Biochemist: The target is an ABC transporter from Bacillaceae, possibly just one domain of it: MKPLHEVFHNWQEKLDQDEWYFGHFFEEITTSMTSEEAFQYIPVVIQELVKLRNGFLIGEMVDFLHAVYEVANTTEIHPVLIQEKENLEGIIRKFWDEYSQQAFSEFKKSLRWK

The starting binder is an antibody Fv: VH: QVQLVQSGAEVKKPGASVKVSCKASGYTFTDYLIEWVRQAPRQGLEWMGEIDPNFGYTRLNQKFKDRVTMTRDTSTSTVYMELSSLRSEDTAVYYCAREQLPGYLGYWGQGTLVTVSS VL: DIVMTQTPLSLSVTPGQPASISCRSSQSFVDDDIPIVVYWYLHKPGQPPQLLIYETSNRFSGVPDRFSGSGSGTDFTLKISRVEAEDVGVYYCMQYFNQLATFGGGTKVEIK

Backbone model:
């Protein structure tokens, strides 16, 4: 399984060459996961997400978080989401982008998370 | 210890440029954004913009966009703010600050007084 | 753009008495799901600004517990339960949206 932070290495060039770059990278991670592994992986995703300073990348990582939660097959709110909620809202507010905001809204709806 | 040390006071004439430096120490320079805030005499605080020291890209307050350039030198852990076409109303104390999390400016430089006089 | 309006413009307080500073934003949300939050800074002459409160109600490290922040929607408040001589200065609320930070006009606090 590739380290998650590797998705960001030269991402602009990789995306220019393959418009599905993020989808392919993330699918390789989720295809290998059990539901329990996916739930335990949520903190890893959040750890990378809160460091992002680009609205597009934030949107991609929120979509990935959503996909990991789909594999986890639960609506249980992971404690790390509660702990980091203010930080997540802060990066979306500061680096505002329609994609990241829409992705976060859809993610919250999927968990009925307020 | 996180520390931001700014360059010294400057006196400039209208139409000139000024370049203020902010040297960071005590943390990984490229991990945090650096903000620039100024205060003119008898005025409030005014946000000028920010720089990402890792990639070098900036976000600038539209008010200053045509006159401000922000740069960094990762080898010296230093950011720079250059304000051109100076006017008397640009007389102010200019601060750099490190942003730990969005809106969370916990560490500030000591300030640099720039005086613009004819 | 979000406008932050502070009241009062100045405040003269007897030492040991409480102080309350209000900040009102021109809108309550940056969008429907993400509310406005504010940050409170104290600026003393000859010193850089210092962060007191982040995310509306959280005290920054080392800030005395006599400082508290609250609010939601468009209305935010900084309270000082017992004003001390070291609290003199100009207090600013701040918010950010889409990488644009906006400060309120400031509230000067003095000891009388």
């Amino acid at each position: 399984m590739k380290p998650l932070h590797e998705v960001f290495h030269n991402w602009q060039e990789k995306l220019d060459q393959d418009e599905w770059y993020f989808g392919h990278f993330f699918e390789e991670i989720t295809t290998s996961m059990t539901s329990e592994e996916a739930f335990q992986y949520i903190p890893v995703v959040i750890q990378e997400l809160v460091k992002l300073r680009n609205g597009f990348l934030i949107g991609e990582m929120v979509d990935f978080l959503h996909a990991v939660y789909e594999v986890a097959n639960t609506t249980e709110i992971h404690p790390v989401l509660i702990q980091e909620k203010e930080n997540l809202e802060g990066i979306i507010r500061k680096f505002w982008d329609e994609y990241s905001q829409q992705a976060f809204s859809e993610f919250k709806k999927s968990l009925r998370w307020k | 210890q996180v520390q931001l040390v700014q360059s010294g006071a400057e006196v400039k004439k209208p139409g000139a440029s000024v370049k203020v430096s902010c040297k960071a120490s005590g943390y990984t320079f490229t991990d945090y954004l650096i903000e620039w805030v100024r205060q003119a005499p008898r005025q409030g605080l005014e946000w000028m913009g920010e720089i990402d020291p890792n990639f070098g890209y900036t976000r600038l307050n539209q008010k200053f966009k045509d006159r401000v350039t922000m740069t960094r030198d990762t080898s010296t852990s230093t950011v720079y703010m250059e304000l051109s076409s100076l006017r008397s109303e640009d007389t102010a104390v200019y601060y750099c600050a490190r942003e730990q999390l969005p809106g969370y400016l916990g560490y500030w430089g000591q300030g640099t007084l720039v005086t613009v006089s004819s | 753009d979000i406008v932050m309006t502070q009241t009062p413009l100045s405040l003269s307080v007897t030492p040991g008495q409480p102080a309350s500073i209000s900040c009102r934003s021109s809108q309550s949300f940056v969008d429907d799901d993400i509310p406005i939050v504010v940050y409170w800074y104290l600026h003393k002459p000859g010193q850089p600004p210092q962060l007191l409160i982040y995310e509306t109600s959280n005290r920054f490290s080392g800030v005395p517990d006599r400082f508290s922040g609250s609010g939601s929607g468009t209305d935010f408040t900084l309270k000082i339960s017992r004003v001390e001589a070291e609290d003199v200065g100009v207090y600013y609320c701040m918010q950010y949206f889409n990488q644009l930070a906006t400060f309120g006009g400031g509230t000067k606090v003095e000891i009388k």

Where do they meet?

Structural biologist: All the structures and binding changes here are computed predictions, not laboratory measurements. Numbering is sequential along each chain; antibody residues carry VH or VL, and the rest are the target's.

The site centres on a helical stretch from E86 to K94 and the loop residues F95 and W96. K94 forms salt bridges with VH E35, VH E50 and VH E99, while R93 pairs with VL E55. CDR-H3 lies against the helix, CDR-L3 hydrogen-bonds to its backbone, and CDR-L1 reaches Q101, S105 and K108. Each trial is compared with the reference, the best design so far.

Biochemist: Is binding preserved with VL Y96F and VL N98L together?

Structural biologist: No, it's predicted to be reduced. In the reference's CDR-L3, VL Y96 rests against K94, while VL N98 touches W96 and makes backbone hydrogen bonds with R93 and K94. The variant can't be placed reliably, and this trial doesn't separate the mutations.

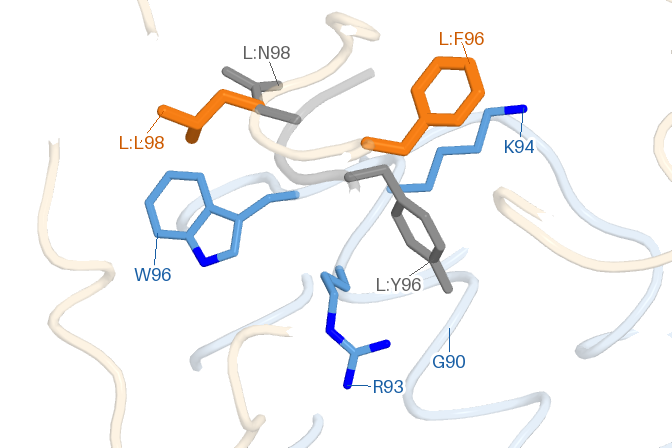
VL N98L and VL Y96F near target R93, K94 and W96, with old side chains gray, new ones orange and target residues blue. In every panel, a dashed line is a polar contact in that particular model; the text goes by what most predictions agree on, which may be fewer bonds.

Biochemist: Compare the VL P35D plus VL Y96A variant with the reference: which binds more tightly?

Structural biologist: The reference is predicted to. Its VL P35, in CDR-L1, hydrogen-bonds through the backbone to R93. The variant's position is uncertain, but losing either proline's rigidity or the aromatic ring beside K94 could be responsible.

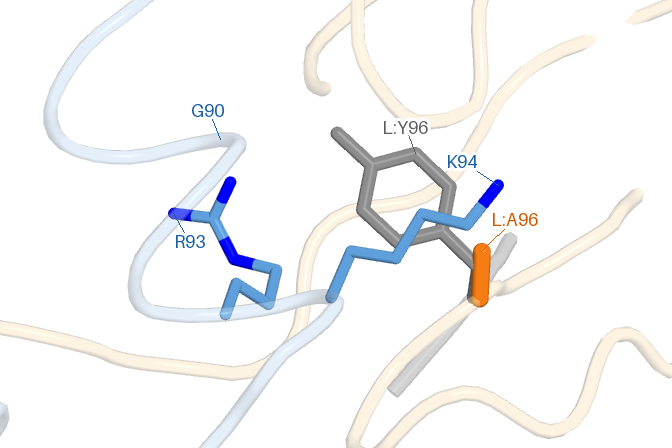
VL Y96A near target G90, R93 and K94.

Biochemist: Is VH Y32F with VH E99D likely to strengthen binding?

Structural biologist: No, predicted binding is far weaker, with no dependable arrangement. VH Y32, in CDR-H1, has no stable contact, whereas VH E99, in CDR-H3, lies against K94 and pairs with its charge. The shorter aspartate may not reach, though neither mutation is isolated.

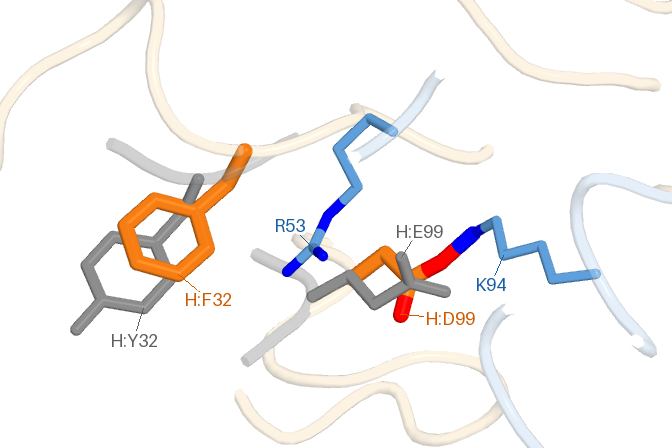
VH E99D and VH Y32F with target R53 and K94.

Biochemist: Is binding preserved in the VH L33G variant?

Structural biologist: No, the model has it reduced. This CDR-H1 leucine sits against R53 and F95. Glycine removes that hydrophobic surface and may loosen the loop, although there's no trustworthy complex to confirm it.

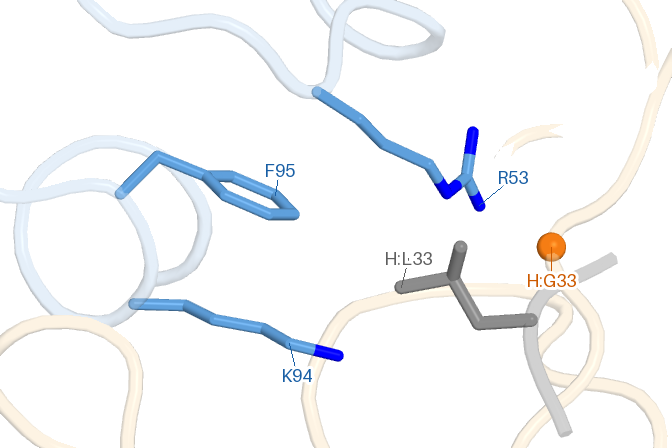
VH L33G with target R53, K94 and F95.

Biochemist: Which binds more tightly, VL Q99W or the reference?

Structural biologist: Neither; they look equivalent in the predictions, so glutamine stays. Both residues touch F95 from CDR-L3 and make a backbone hydrogen bond with K94. That bond needs no particular side chain, which may explain the tolerance.

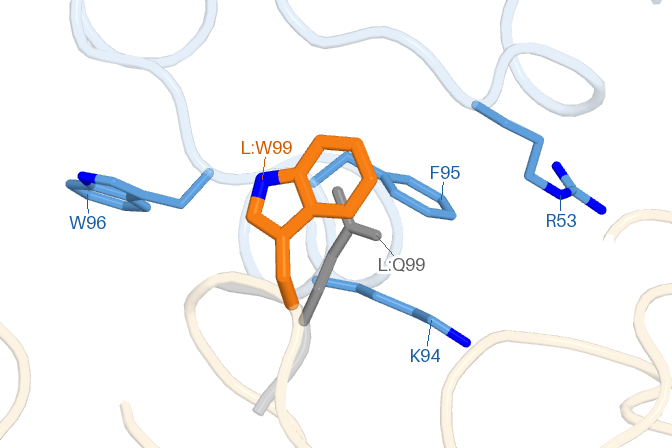
VL Q99W with target K94, F95 and W96.

Biochemist: Is VL Y96F alone likely to strengthen binding?

Structural biologist: Yes, it's predicted to, and it enters the reference. Both rings lie against K94, so the contacts don't explain the gain; perhaps tyrosine's hydroxyl is awkward to bury there. This also points to VL N98L as the likely liability in the first trial.

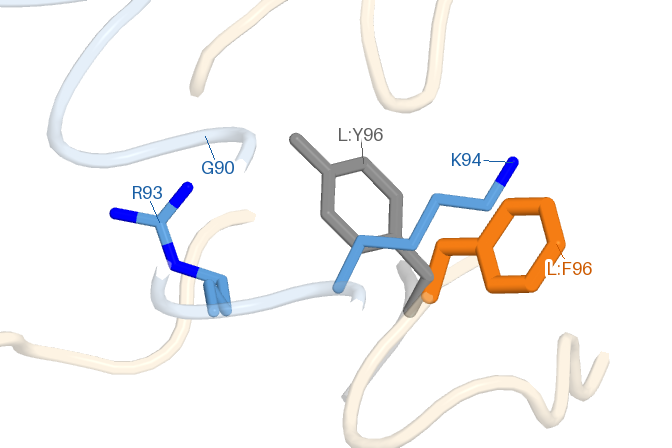
VL Y96F beside target G90, R93 and K94.

Biochemist: Is binding preserved with VH G103V?

Structural biologist: Preserved and improved in the model, so it's carried forward. The CDR-H3 glycine has no consistent contact, while valine nestles against G90 and K94, plausibly filling space beside the target's glycine. Its neighbours adjust: VH L101 gains V50, VH P102 moves from G90 and I91 to E86, and VH E99 loses its packing against K94 but keeps the salt bridge.

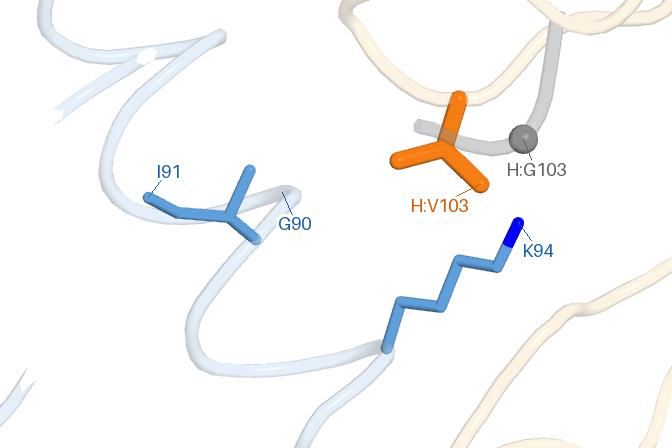
VH G103V with target G90, I91 and K94.

Biochemist: Compare VL N98P with this reference: which binds more tightly?

Structural biologist: The reference, by a large predicted margin. Asparagine's backbone bonds to R93 and K94 disappear, along with its W96 contact. Proline lacks an amide hydrogen and restricts the backbone, which probably disrupts that pairing. Elsewhere, VH E99 loses its salt bridge, and the positive VH R59 comes close to the equally positive K94.

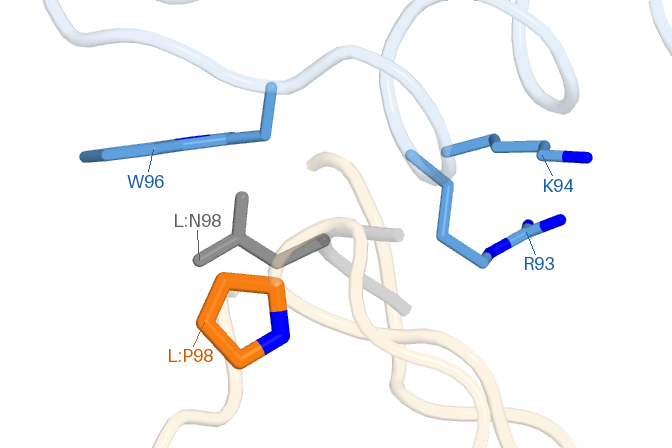
VL N98P with target R93, K94 and W96.

Biochemist: Is VH V103L likely to strengthen binding?

Structural biologist: No, it's expected to weaken it greatly. Leucine still meets G90 and K94, but VL N98 loses its backbone bond to K94 and VL D31 its packing against Q101. I infer a small space that glycine underfills and leucine crowds.

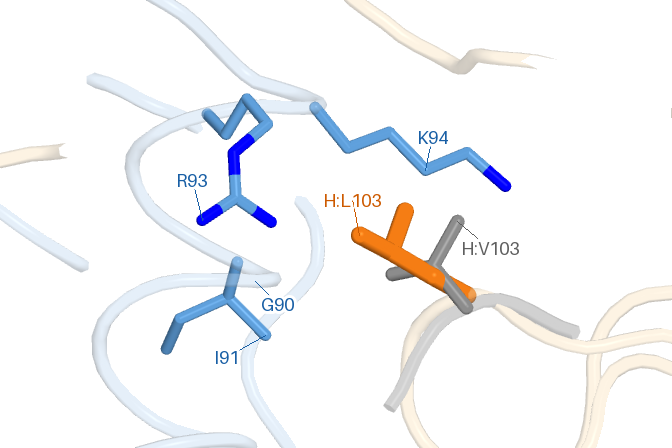
VH V103L with target G90, I91, R93 and K94.

Biochemist: Does the VH L101M variant preserve binding?

Structural biologist: No, computed binding falls. This CDR-H3 leucine spans V50, N87 and I91, whereas methionine keeps only V50, and VH P102 also leaves E86. The branched side chain seems to fit this patch better than a flexible, linear one.

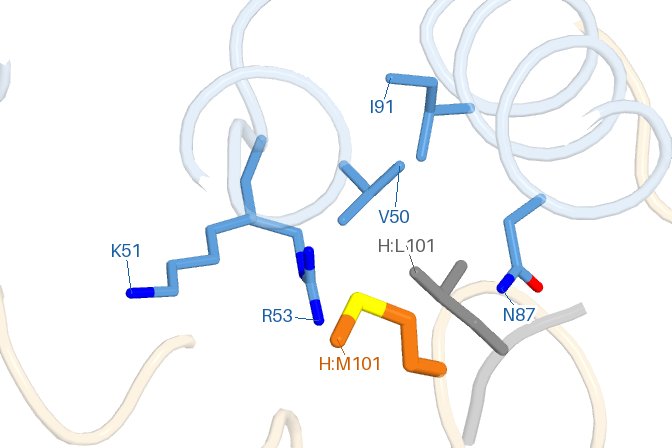
VH L101M with target V50, N87 and I91.

Biochemist: Which binds more tightly, the reference or a variant with VH L105F and VL V30L?

Structural biologist: The variant is predicted to, and both mutations are kept. In CDR-L1, VL L30 reaches W96, where valine had no persistent contact, although VL D31 stops packing against Q101. VH position 105, in CDR-H3, has no regular target contact before or after. This trial alone can't assign the credit.

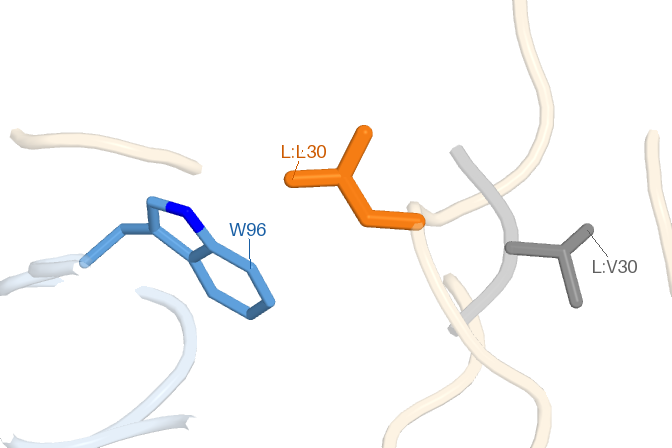
VL V30L beside target W96.

Biochemist: Is VL D31S with VL F96A likely to strengthen binding?

Structural biologist: No, the prediction is much weaker binding. VL D31 hydrogen-bonds to Q101, which serine only grazes. Alanine merely brushes R93 and K94, and the salt bridge from VH E99 goes too. Both variants with VL A96 fare worse, suggesting the ring matters, but each carries another mutation.

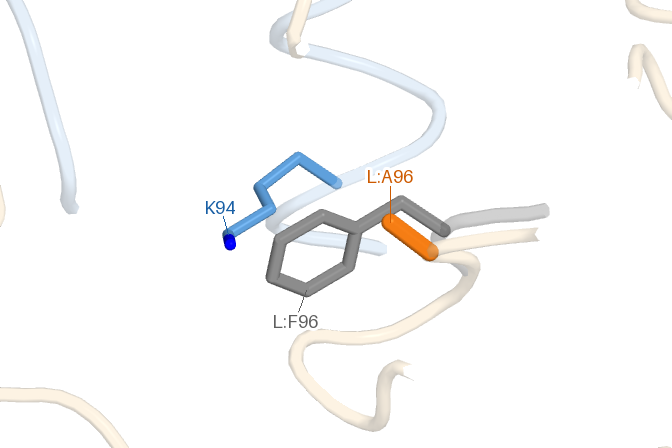
VL F96A beside target K94.

Biochemist: Is binding preserved with VH L33W and VL Y54K?

Structural biologist: No, it's sharply reduced in the model. By now VH L33 only skims R53 and K94, and tryptophan settles against R53. The framework residue VL Y54 lightly touches E86, while lysine finds no lasting partner. VH R59 loses F95, and VH L101 loses V50 and I91, so the added bulk or charge may displace useful packing.

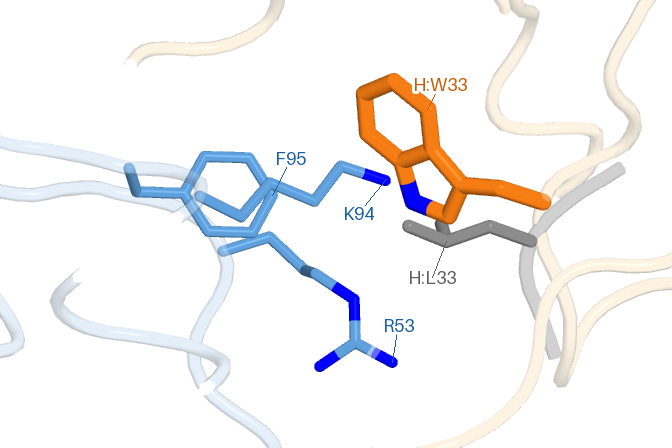
VH L33W with target R53, K94 and F95.

Biochemist: Compare the reversion VL L30V with the reference: which binds more tightly?

Structural biologist: Neither; predicted binding is about the same, and leucine stays. Valine also touches W96 here, and VL D31 regains its packing against Q101. That suggests VH L105F supplies the earlier gain, perhaps by supporting CDR-H3, though the contacts don't show how.

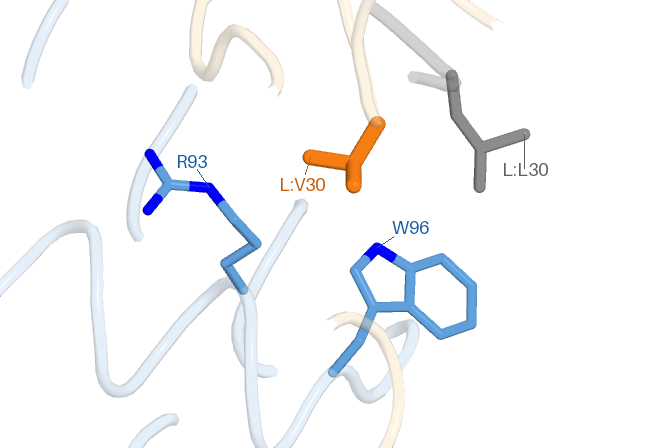
VL L30V with target R93 and W96.

Biochemist: Are VH E50D and VH E99Q together likely to strengthen binding?

Structural biologist: No, they're predicted to weaken it severely, leaving no convincing complex. Both glutamates, from CDR-H2 and CDR-H3, form salt bridges with K94. Shortening one and neutralizing the other probably leaves the lysine's charge poorly compensated, but their separate effects are unknown.

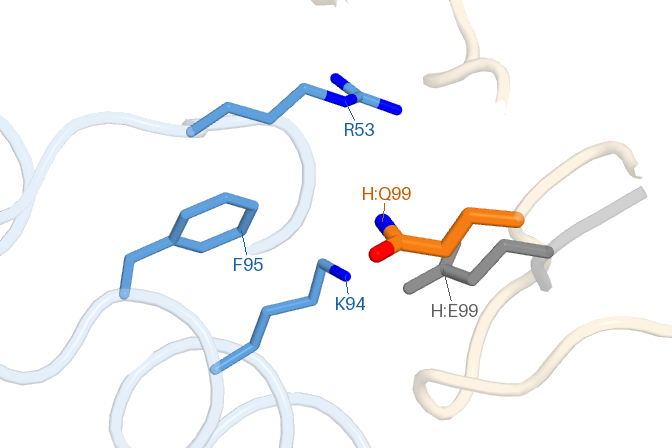
VH E99Q with target R53, K94 and F95.

Biochemist: Is binding preserved in the VL I34G variant?

Structural biologist: No, modelled binding drops steeply, and the antibody's placement becomes uncertain. This CDR-L1 isoleucine lies among I92, R93, W96 and F104. Glycine presumably leaves that largely hydrophobic patch uncovered and makes the loop more mobile.

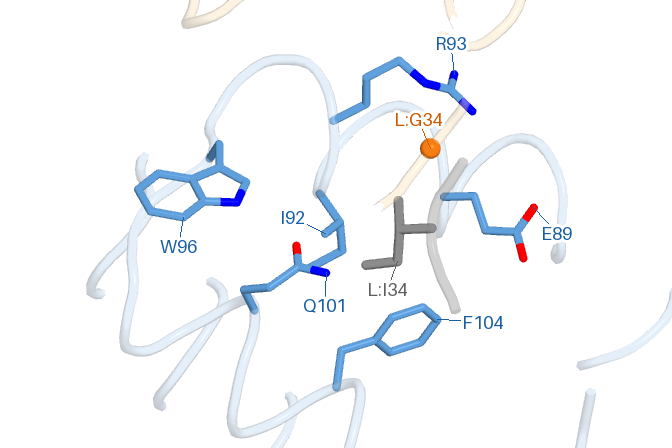
VL I34G with target I92, R93, W96 and F104.

Biochemist: Which design ranks best overall?

Structural biologist: The one carrying VH G103V, VH L105F, VL V30L and VL Y96F. It ranks far above the start in predicted binding, and its interface is modelled with confidence.

Its sequence is: VH: QVQLVQSGAEVKKPGASVKVSCKASGYTFTDYLIEWVRQAPRQGLEWMGEIDPNFGYTRLNQKFKDRVTMTRDTSTSTVYMELSSLRSEDTAVYYCAREQLPVYFGYWGQGTLVTVSS VL: DIVMTQTPLSLSVTPGQPASISCRSSQSFLDDDIPIVVYWYLHKPGQPPQLLIYETSNRFSGVPDRFSGSGSGTDFTLKISRVEAEDVGVYYCMQFFNQLATFGGGTKVEIK

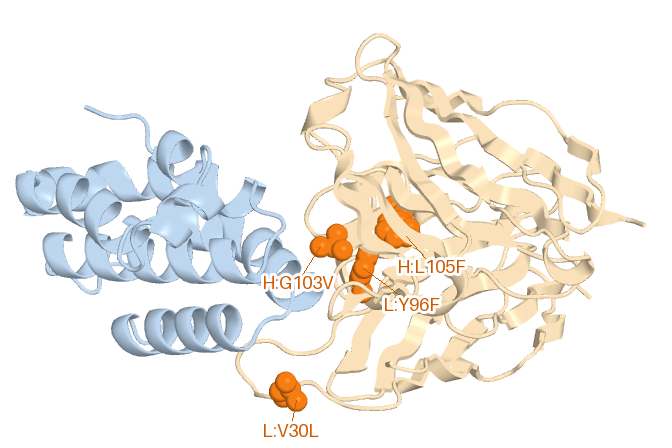
The whole final complex, with the target pale blue, the binder pale orange and side chains that differ from the start as orange spheres.

Biochemist: So what does this target want from a binder?

Structural biologist: The predictions favor surrounding K94 with both charge and nonpolar packing: glutamates at VH 35, 50 and 99, phenylalanine at VL 96, and a compact valine at VH 103. They favor branched hydrophobic residues on either side, VH L101 against V50 and I91, and VL I34 against I92, W96 and F104. The best model also keeps the backbone bonds from VL N98 and VL Q99 and the salt bridge between VL E55 and R93, while VH F105 may help indirectly.

There is some latitude, with glutamine or tryptophan at VL 99 and valine or leucine at VL 30. The predictions argue against proline at VL 98, leucine at VH 103, methionine at VH 101, and glycine at VH 33 or VL 34. On the less certain evidence of paired mutations, they also discourage removing the ring at VL 96, or shortening or neutralizing the glutamates around K94.